Q: The target is the putative isomerase YddE: MKQYIVDAFTDRVFSGNPAAVCVMESFPDEGIMKSIAAENNLSETAFAVKENGRYHLHWFTPKSEIDFCGHATLAASYVLFNYFEKDAEKLDFHGKRGDFSVSRDADMIKMYFPAYKLEHIEITETMIDALGTIPLAAYKDRDILFVLRDESEVRDLQPDMSLLSQLDGACIAVTAKGTDYDCVSRVFAPSVGVNEEPVTGSTHCMIVPYWCKRMNRSSITAFQASQRTGILYCEYSDDTVCVSGKAALFSVNEIVGL

The starting nanobody is: QVQLVESGGGLVQAGGSLRLSCAASGRMDGIAFMGWFRQAPGKERDIVAAIELEDDEPYYADSVKGRFTISRDNAKNTVYLQMNSLKPEDTAVYYCNAHDSRRSRGKRNSSWGQGTQVTVSS

Computed backbone of the complex, before any changes:
Amino acid sequence: MKQYIVDAFTDRVFSGNPAAVCVMESFPDEGIMKSIAAENNLSETAFAVKENGRYHLHWFTPKSEIDFCGHATLAASYVLFNYFEKDAEKLDFHGKRGDFSVSRDADMIKMYFPAYKLEHIEITETMIDALGTIPLAAYKDRDILFVLRDESEVRDLQPDMSLLSQLDGACIAVTAKGTDYDCVSRVFAPSVGVNEEPVTGSTHCMIVPYWCKRMNRSSITAFQASQRTGILYCEYSDDTVCVSGKAALFSVNEIVGL
Amino acid sequence: QVQLVESGGGLVQAGGSLRLSCAASGRMDGIAFMGWFRQAPGKERDIVAAIELEDDEPYYADSVKGRFTISRDNAKNTVYLQMNSLKPEDTAVYYCNAHDSRRSRGKRNSSWGQGTQVTVSS
Repeated sequence: MKQYIVDAFTDRVFSGNPAAVCVMESFPDEGIMKSIAAENNLSETAFAVKENGRYHLHWFTPKSEIDFCGHATLAASYVLFNYFEKDAEKLDFHGKRGDFSVSRDADMIKMYFPAYKLEHIEITETMIDALGTIPLAAYKDRDILFVLRDESEVRDLQPDMSLLSQLDGACIAVTAKGTDYDCVSRVFAPSVGVNEEPVTGSTHCMIVPYWCKRMNRSSITAFQASQRTGILYCEYSDDTVCVSGKAALFSVNEIVGL
Repeated sequence: QVQLVESGGGLVQAGGSLRLSCAASGRMDGIAFMGWFRQAPGKERDIVAAIELEDDEPYYADSVKGRFTISRDNAKNTVYLQMNSLKPEDTAVYYCNAHDSRRSRGKRNSSWGQGTQVTVSS
């Protein structure tokens, strides 16, 4: 079985968010897919089968199947566009949450999501203690977004992961205006066992509307300043966020011993 | 290490004004911010206003912007909170806080006063 390892949201290997991608003629047993994802031990493994002119897509963490993964969908789309559907500019997918599409523009892979709401929240003692600083503002939806003073404060932050895990948000993001990019962010998810995310597409559904409104612009380039780094090219219009990125192929592997 | 003493709370009618004072003593090196938090019954302490000691840059919670003013007297190591146009929703225990920039862990990064009650009657 052939497997592709792809770094999502980057134009070079060793950056971005790595995902494994398996493209196959039929799905193996669910237990086999779960075992492959555990063996890979990457953030996610995506499995794709072509069915009636579209791709059925499954995403697995090392522990379990999940309903959707943005960076693994970008990685899978990269493999499909470059090796299976070379003339296509759009891919149609069936996933656990229903049907969706991914498009490309040259080497840019584009995905569309509903924007998160920006509900302003009060800044509590626990938030300040978790961050080690007073943020300029705080917003909540599924995630919590903290606005910091500048890019250096974002890059230098060393939050208390135990206190961050007490906050009521799936992901905890910090953001500031960037110097080389329109904005710079970092994303933490200690409550789910991931202290810092390499690159997080979903939380940009909150980050992007914030900066687009503040800058009075419909498009921005976002930098996620994790150790691996990542670049997201984003647009905001009509309560929809377009999250786009490049990908880099790290390896093509043959799985043997099945 | 830093000791904080608040004063100036009390009972006031809605629309009235109060001025809180916070005198700091002890070791001030490494303190990044001084400011005010408030705690309503059954809730966590929320920030009200803060001032950066390096450049006097103020921060205000949205709920108090335009009504409250934070200031500092460096010679006395004292921070003031002028509270105007007070509302019943401002009723809380107000705590002075000094935040130490050297630590990232919880309450060990902060010194707290004993608190002063502000009650705004309608």

How does it sit on the target?

A: All structures and outcomes here are computed predictions, not measurements. Numbering is sequential along each chain, not an antibody scheme.

The framework makes most of the contacts. Binder Phe37, Arg45 and Trp112 surround target Glu125, with Arg45 forming a salt bridge. Binder Ile47 lies against target Ile123, Ile128 and Ile134. From the binder's loops, Phe33 and Tyr59 also cover Ile134, and Glu52 pairs with target Arg149.

Q: Would Y59D+R105I make the binder better?

A: Probably not; it looks far worse, and no reliable pose emerges. Tyr59 in CDR2 covers target Ile134 and Leu136, while Arg105 in CDR3 only grazes target Asp160. Putting a charge against that hydrophobic patch is a plausible cause, though neither substitution is tested alone.

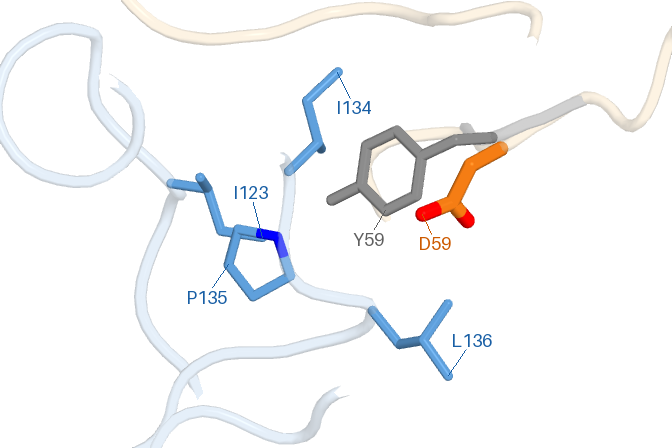
Y59D overlaid on the earlier pose by target Ile123, Ile134, Pro135 and Leu136, with the old side chain gray, the new orange and the target blue. Throughout, dashed lines are the polar contacts of just the one model drawn; some don't hold up in repeat predictions, and the text doesn't count them.

Q: Does E52Y+G106R damage binding?

A: It doesn't; predicted binding improves, making this the current lead. CDR2 position 52 trades its salt bridge for light contact with target Thr133, Ile134 and Arg149. CDR3 position 106 still skims target Asp160, and binder Arg103 now meets target Gln158. These contacts don't clearly explain the gain.

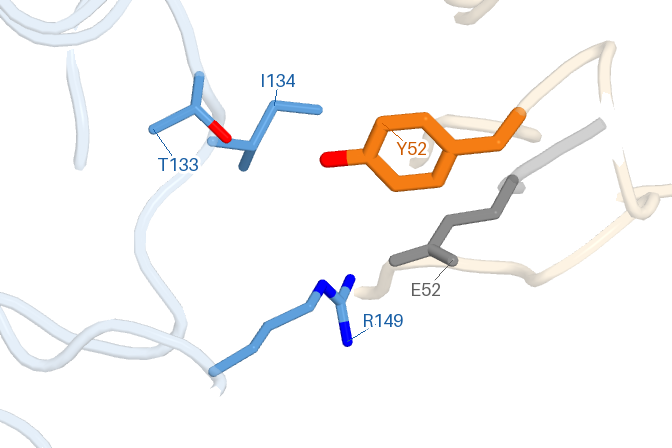
E52Y beside target Thr133, Ile134 and Arg149.

Q: Does H99F+D100Y weaken the interaction?

A: No, the modelled interaction tightens, and both CDR3 substitutions carry forward. His99 only brushes target Ile128 and Asp129, whereas Phe99 settles against Ile128 and Gly132, plausibly extending the hydrophobic interface. Position 100 makes no lasting contact either way. Binder Arg102 gains hydrogen bonds to the backbone of target Ala130 and Gln158, while Arg103 lets go.

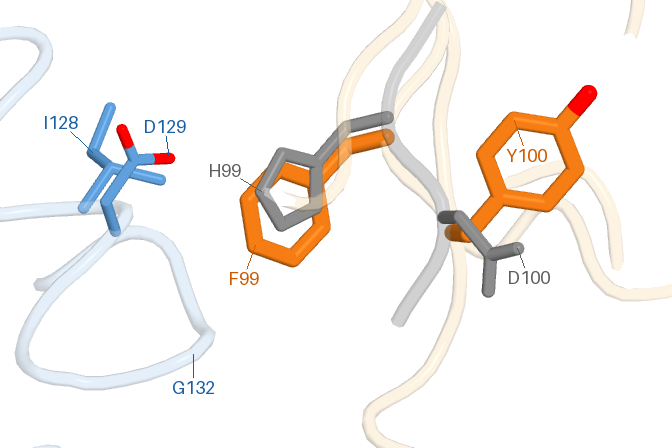
H99F+D100Y with target Ile128, Asp129 and Gly132.

Q: Would R102P+R108S improve the binder?

A: Probably not; it looks unchanged, so the current lead stays. In CDR3, Pro102 replaces arginine's hydrogen bonds with packing against target Gly132, perhaps an even trade. Neither residue at 108 engages the target.

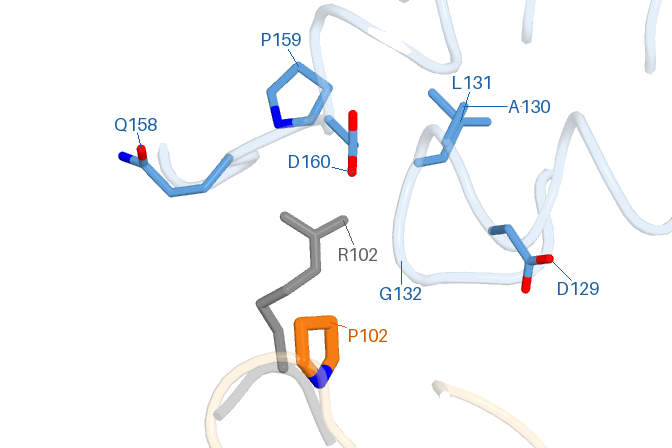
R102P near target Ala130, Gly132 and Gln158.

Q: Does S101P+R102P+R103T+R108A damage binding?

A: It doesn't; computed binding improves, and this mutant becomes the current lead. Pro102 again trades hydrogen bonds for packing on target Gly132, which Pro101 now grazes, while position 103 stays free. Ala108 gains contact with target Asp129, and binder Lys107 forms a salt bridge to target Asp160. The prolines may stiffen CDR3 in a useful shape, but no single substitution can take the credit.

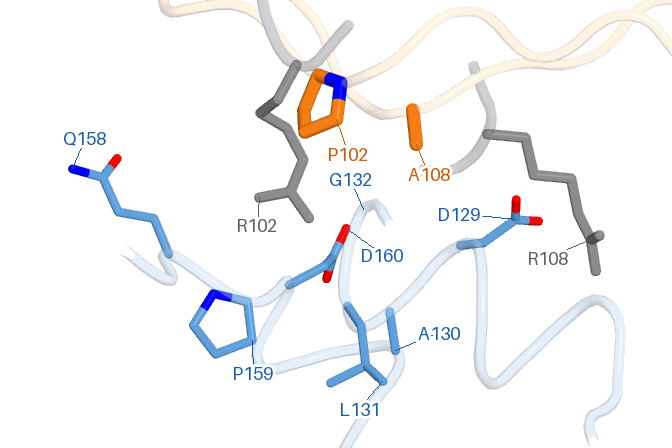
R102P+R108A near target Asp129, Gly132 and Asp160.

Q: Does A50L+F99M weaken the interaction?

A: Yes, it is predicted to weaken greatly, with no dependable pose. Ala50 in CDR2 just reaches target Ile134, so leucine may crowd that spot. Methionine meanwhile removes the ring lying on target Ile128 and Gly132. Either could be responsible.

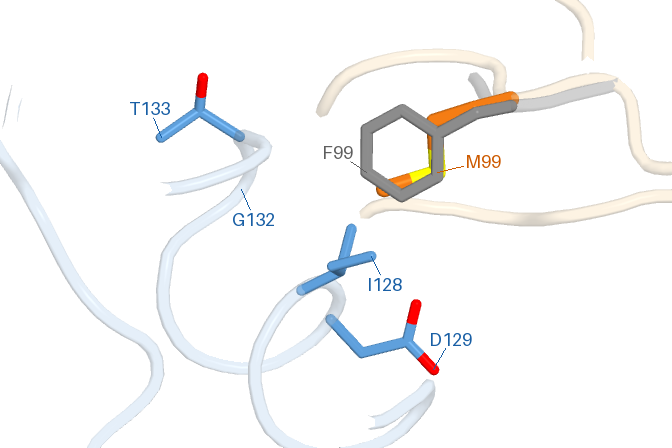
F99M overlaid on the earlier pose by target Ile128 and Gly132.

Q: Would Y59V+K107A make the binder better?

A: Probably not; it looks worse. Val59 keeps contact with target Ile134 and adds Leu136, and binder Tyr52 engages target Ile134 and Arg149 more closely. However, Ala107 loses the salt bridge to target Asp160. That loss, or the missing ring at 59, may outweigh the gains.

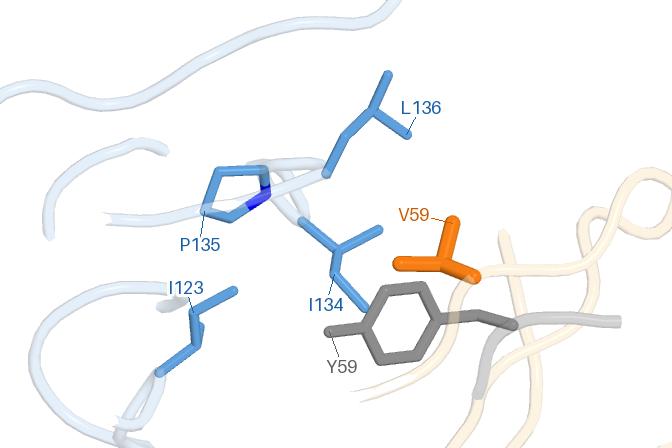
Y59V beside target Ile123, Ile134 and Leu136.

Q: Does A50M+Y52D+F99T+P102H damage binding?

A: It does; predicted binding suffers badly, and the pose becomes uncertain. The mutant adds bulk and a charge near target Ile134 while replacing both Phe99 and Pro102, which rest on target Gly132. These effects can't be separated.

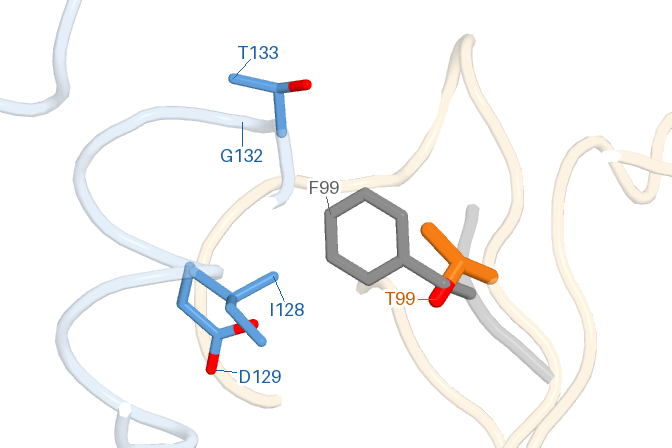
F99T overlaid on the earlier pose by target Ile128 and Gly132.

Q: Does F33H+P101N weaken the interaction?

A: Yes, the modelled interaction weakens. His33 in CDR1 still meets target Ile134, but a more polar ring probably suits that side chain less. Asn101 loses proline's light touch on target Gly132. Binder Asn109 gains contact with target Asp129, but the Lys107 salt bridge disappears, suggesting that CDR3 shifts.

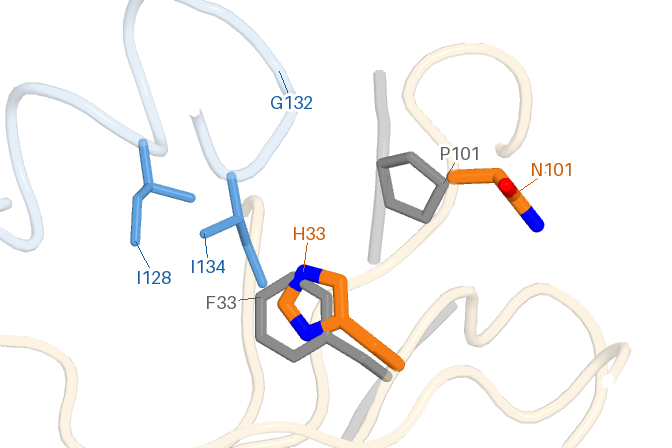
F33H+P101N with target Ile128, Gly132 and Ile134.

Q: Would M28L+I31V+M34L+S104G improve the binder?

A: Probably not; it looks unchanged and isn't kept. The three conservative CDR1 substitutions and position 104 in CDR3 have no stable contact with the target before or after.

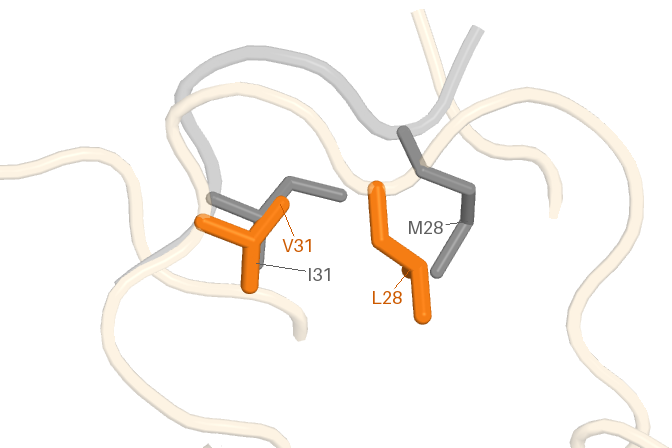
M28L+I31V, with no target residue close enough to draw.

Q: Does A50I+F99M damage binding?

A: It does; expected binding falls sharply, without a trustworthy pose. Isoleucine may crowd target Ile134 as leucine might, but both mutants also remove the Phe99 ring, so the cause remains open.

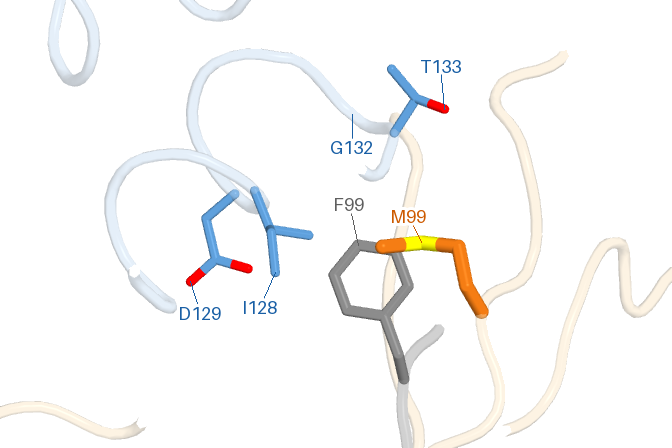
F99M with target Ile128, Asp129, Gly132 and Thr133.

Q: Does A32S+Y52F+P58L+N109S weaken the interaction?

A: No, the predicted interaction is essentially unaffected, and the current lead stays. Phe52 sits more firmly than tyrosine on target Ile134 and Arg149, while the other three positions remain out of contact. Binder Glu57 pairs with Arg149, and binder Phe33 and Tyr59 gain packing, yet the extra contacts bring no clear benefit.

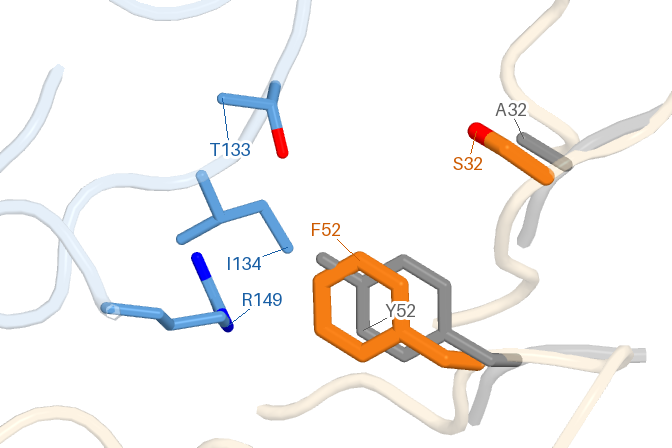
Y52F+A32S with target Thr133, Ile134 and Arg149.

Q: Would Y52N+F99L make the binder better?

A: Probably not; it looks worse. Asn52 retains only a faint contact with target Arg149, and Leu99 rests on target Thr133 instead of Ile128 and Gly132. Binder Asp55 gains a salt bridge to Arg149, but binder Glu44 loses contacts around target Thr124 and Thr126. The smaller side chains may seat the binder less well.

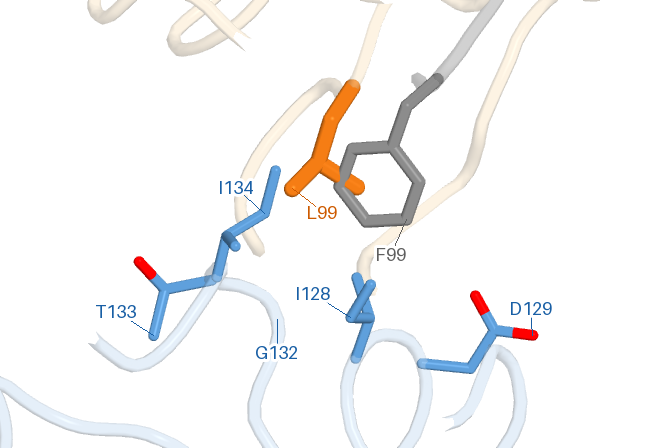
F99L near target Ile128, Gly132 and Thr133.

Q: Does M34L+N109S damage binding?

A: It doesn't; computed binding is stable, though the pair isn't kept. Neither position, one in CDR1 and one in CDR3, holds onto the target in either form.

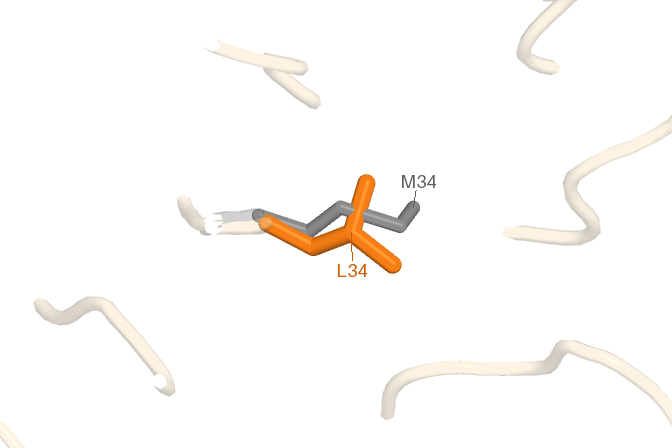
M34L, with no target residue close enough to draw.

Q: Does Y59F+F99Q weaken the interaction?

A: Yes, the prediction is much weaker. Phe59 keeps contact with target Ile134 and adds Ile123 and Leu136, but Gln99 merely skims target Ile128 and Asp129. Replacing a well-packed ring with a polar amide seems the likelier cause.

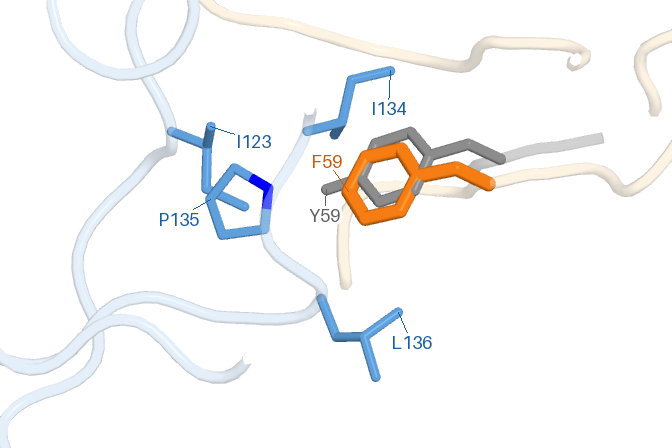
Y59F beside target Ile123, Ile134 and Leu136.

Q: Would Y59F+F99A improve the binder?

A: Probably not; it looks far worse. Phe59 makes the same added contacts, while Ala99 no longer reaches the target. This again suggests that the ring at 99 matters, although Y59F is never tested alone.

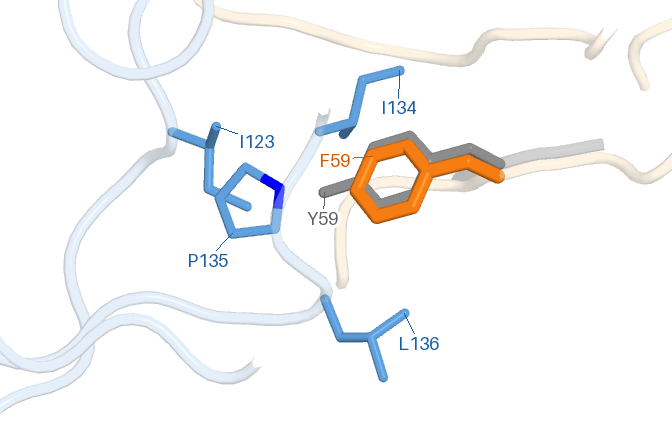
Y59F with target Ile123, Ile134, Pro135 and Leu136.

Q: Does A50V+Y52T+P102V+A108F damage binding?

A: It does; modelled binding suffers heavily, with no settled pose. Larger side chains replace the alanines beside target Ile134 and Asp129, position 52 loses its ring, and the proline on target Gly132 goes. Crowding or a looser CDR3 could explain it.

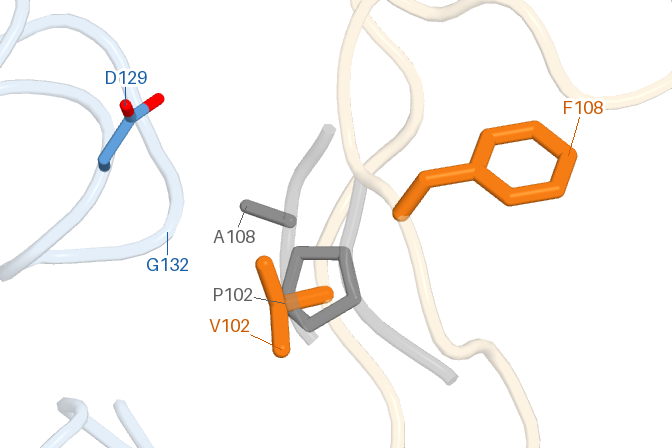
P102V+A108F with target Asp129 and Gly132.

Q: Which design is best overall?

A: The one carrying E52Y+H99F+D100Y+S101P+R102P+R103T+G106R+R108A. It is predicted to bind far better than the start, with a confidently modelled interface.

Its sequence is: QVQLVESGGGLVQAGGSLRLSCAASGRMDGIAFMGWFRQAPGKERDIVAAIYLEDDEPYYADSVKGRFTISRDNAKNTVYLQMNSLKPEDTAVYYCNAFYPPTSRRKANSSWGQGTQVTVSS

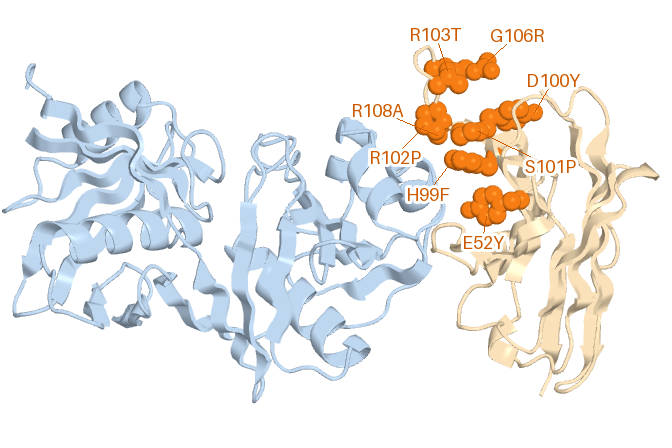
The final complex, with the target pale blue, the binder pale orange and side chains that differ from the start as orange spheres.

Q: What does this target want from a binder?

A: The predictions favor nonpolar cover over target Ile123, Ile128, Gly132 and Ile134, supplied by binder Ile47 and rings at 33, 59 and 99. They also favor a CDR3 with prolines at 101 and 102, a small Ala108 against target Asp129, and a positive Lys107 near target Asp160, though these are only tested in combinations.

The binder's framework contacts are never varied but persist in the best design: Phe37, Arg45 and Trp112 around target Glu125, Glu44 at target Thr126, and Asp62 at target His120.

The substitutions to avoid are those that replace Phe99 or enlarge Ala50, since every such mutant fares worse, and probably those that put a charge at 59. Conservative changes away from the interface make little predicted difference.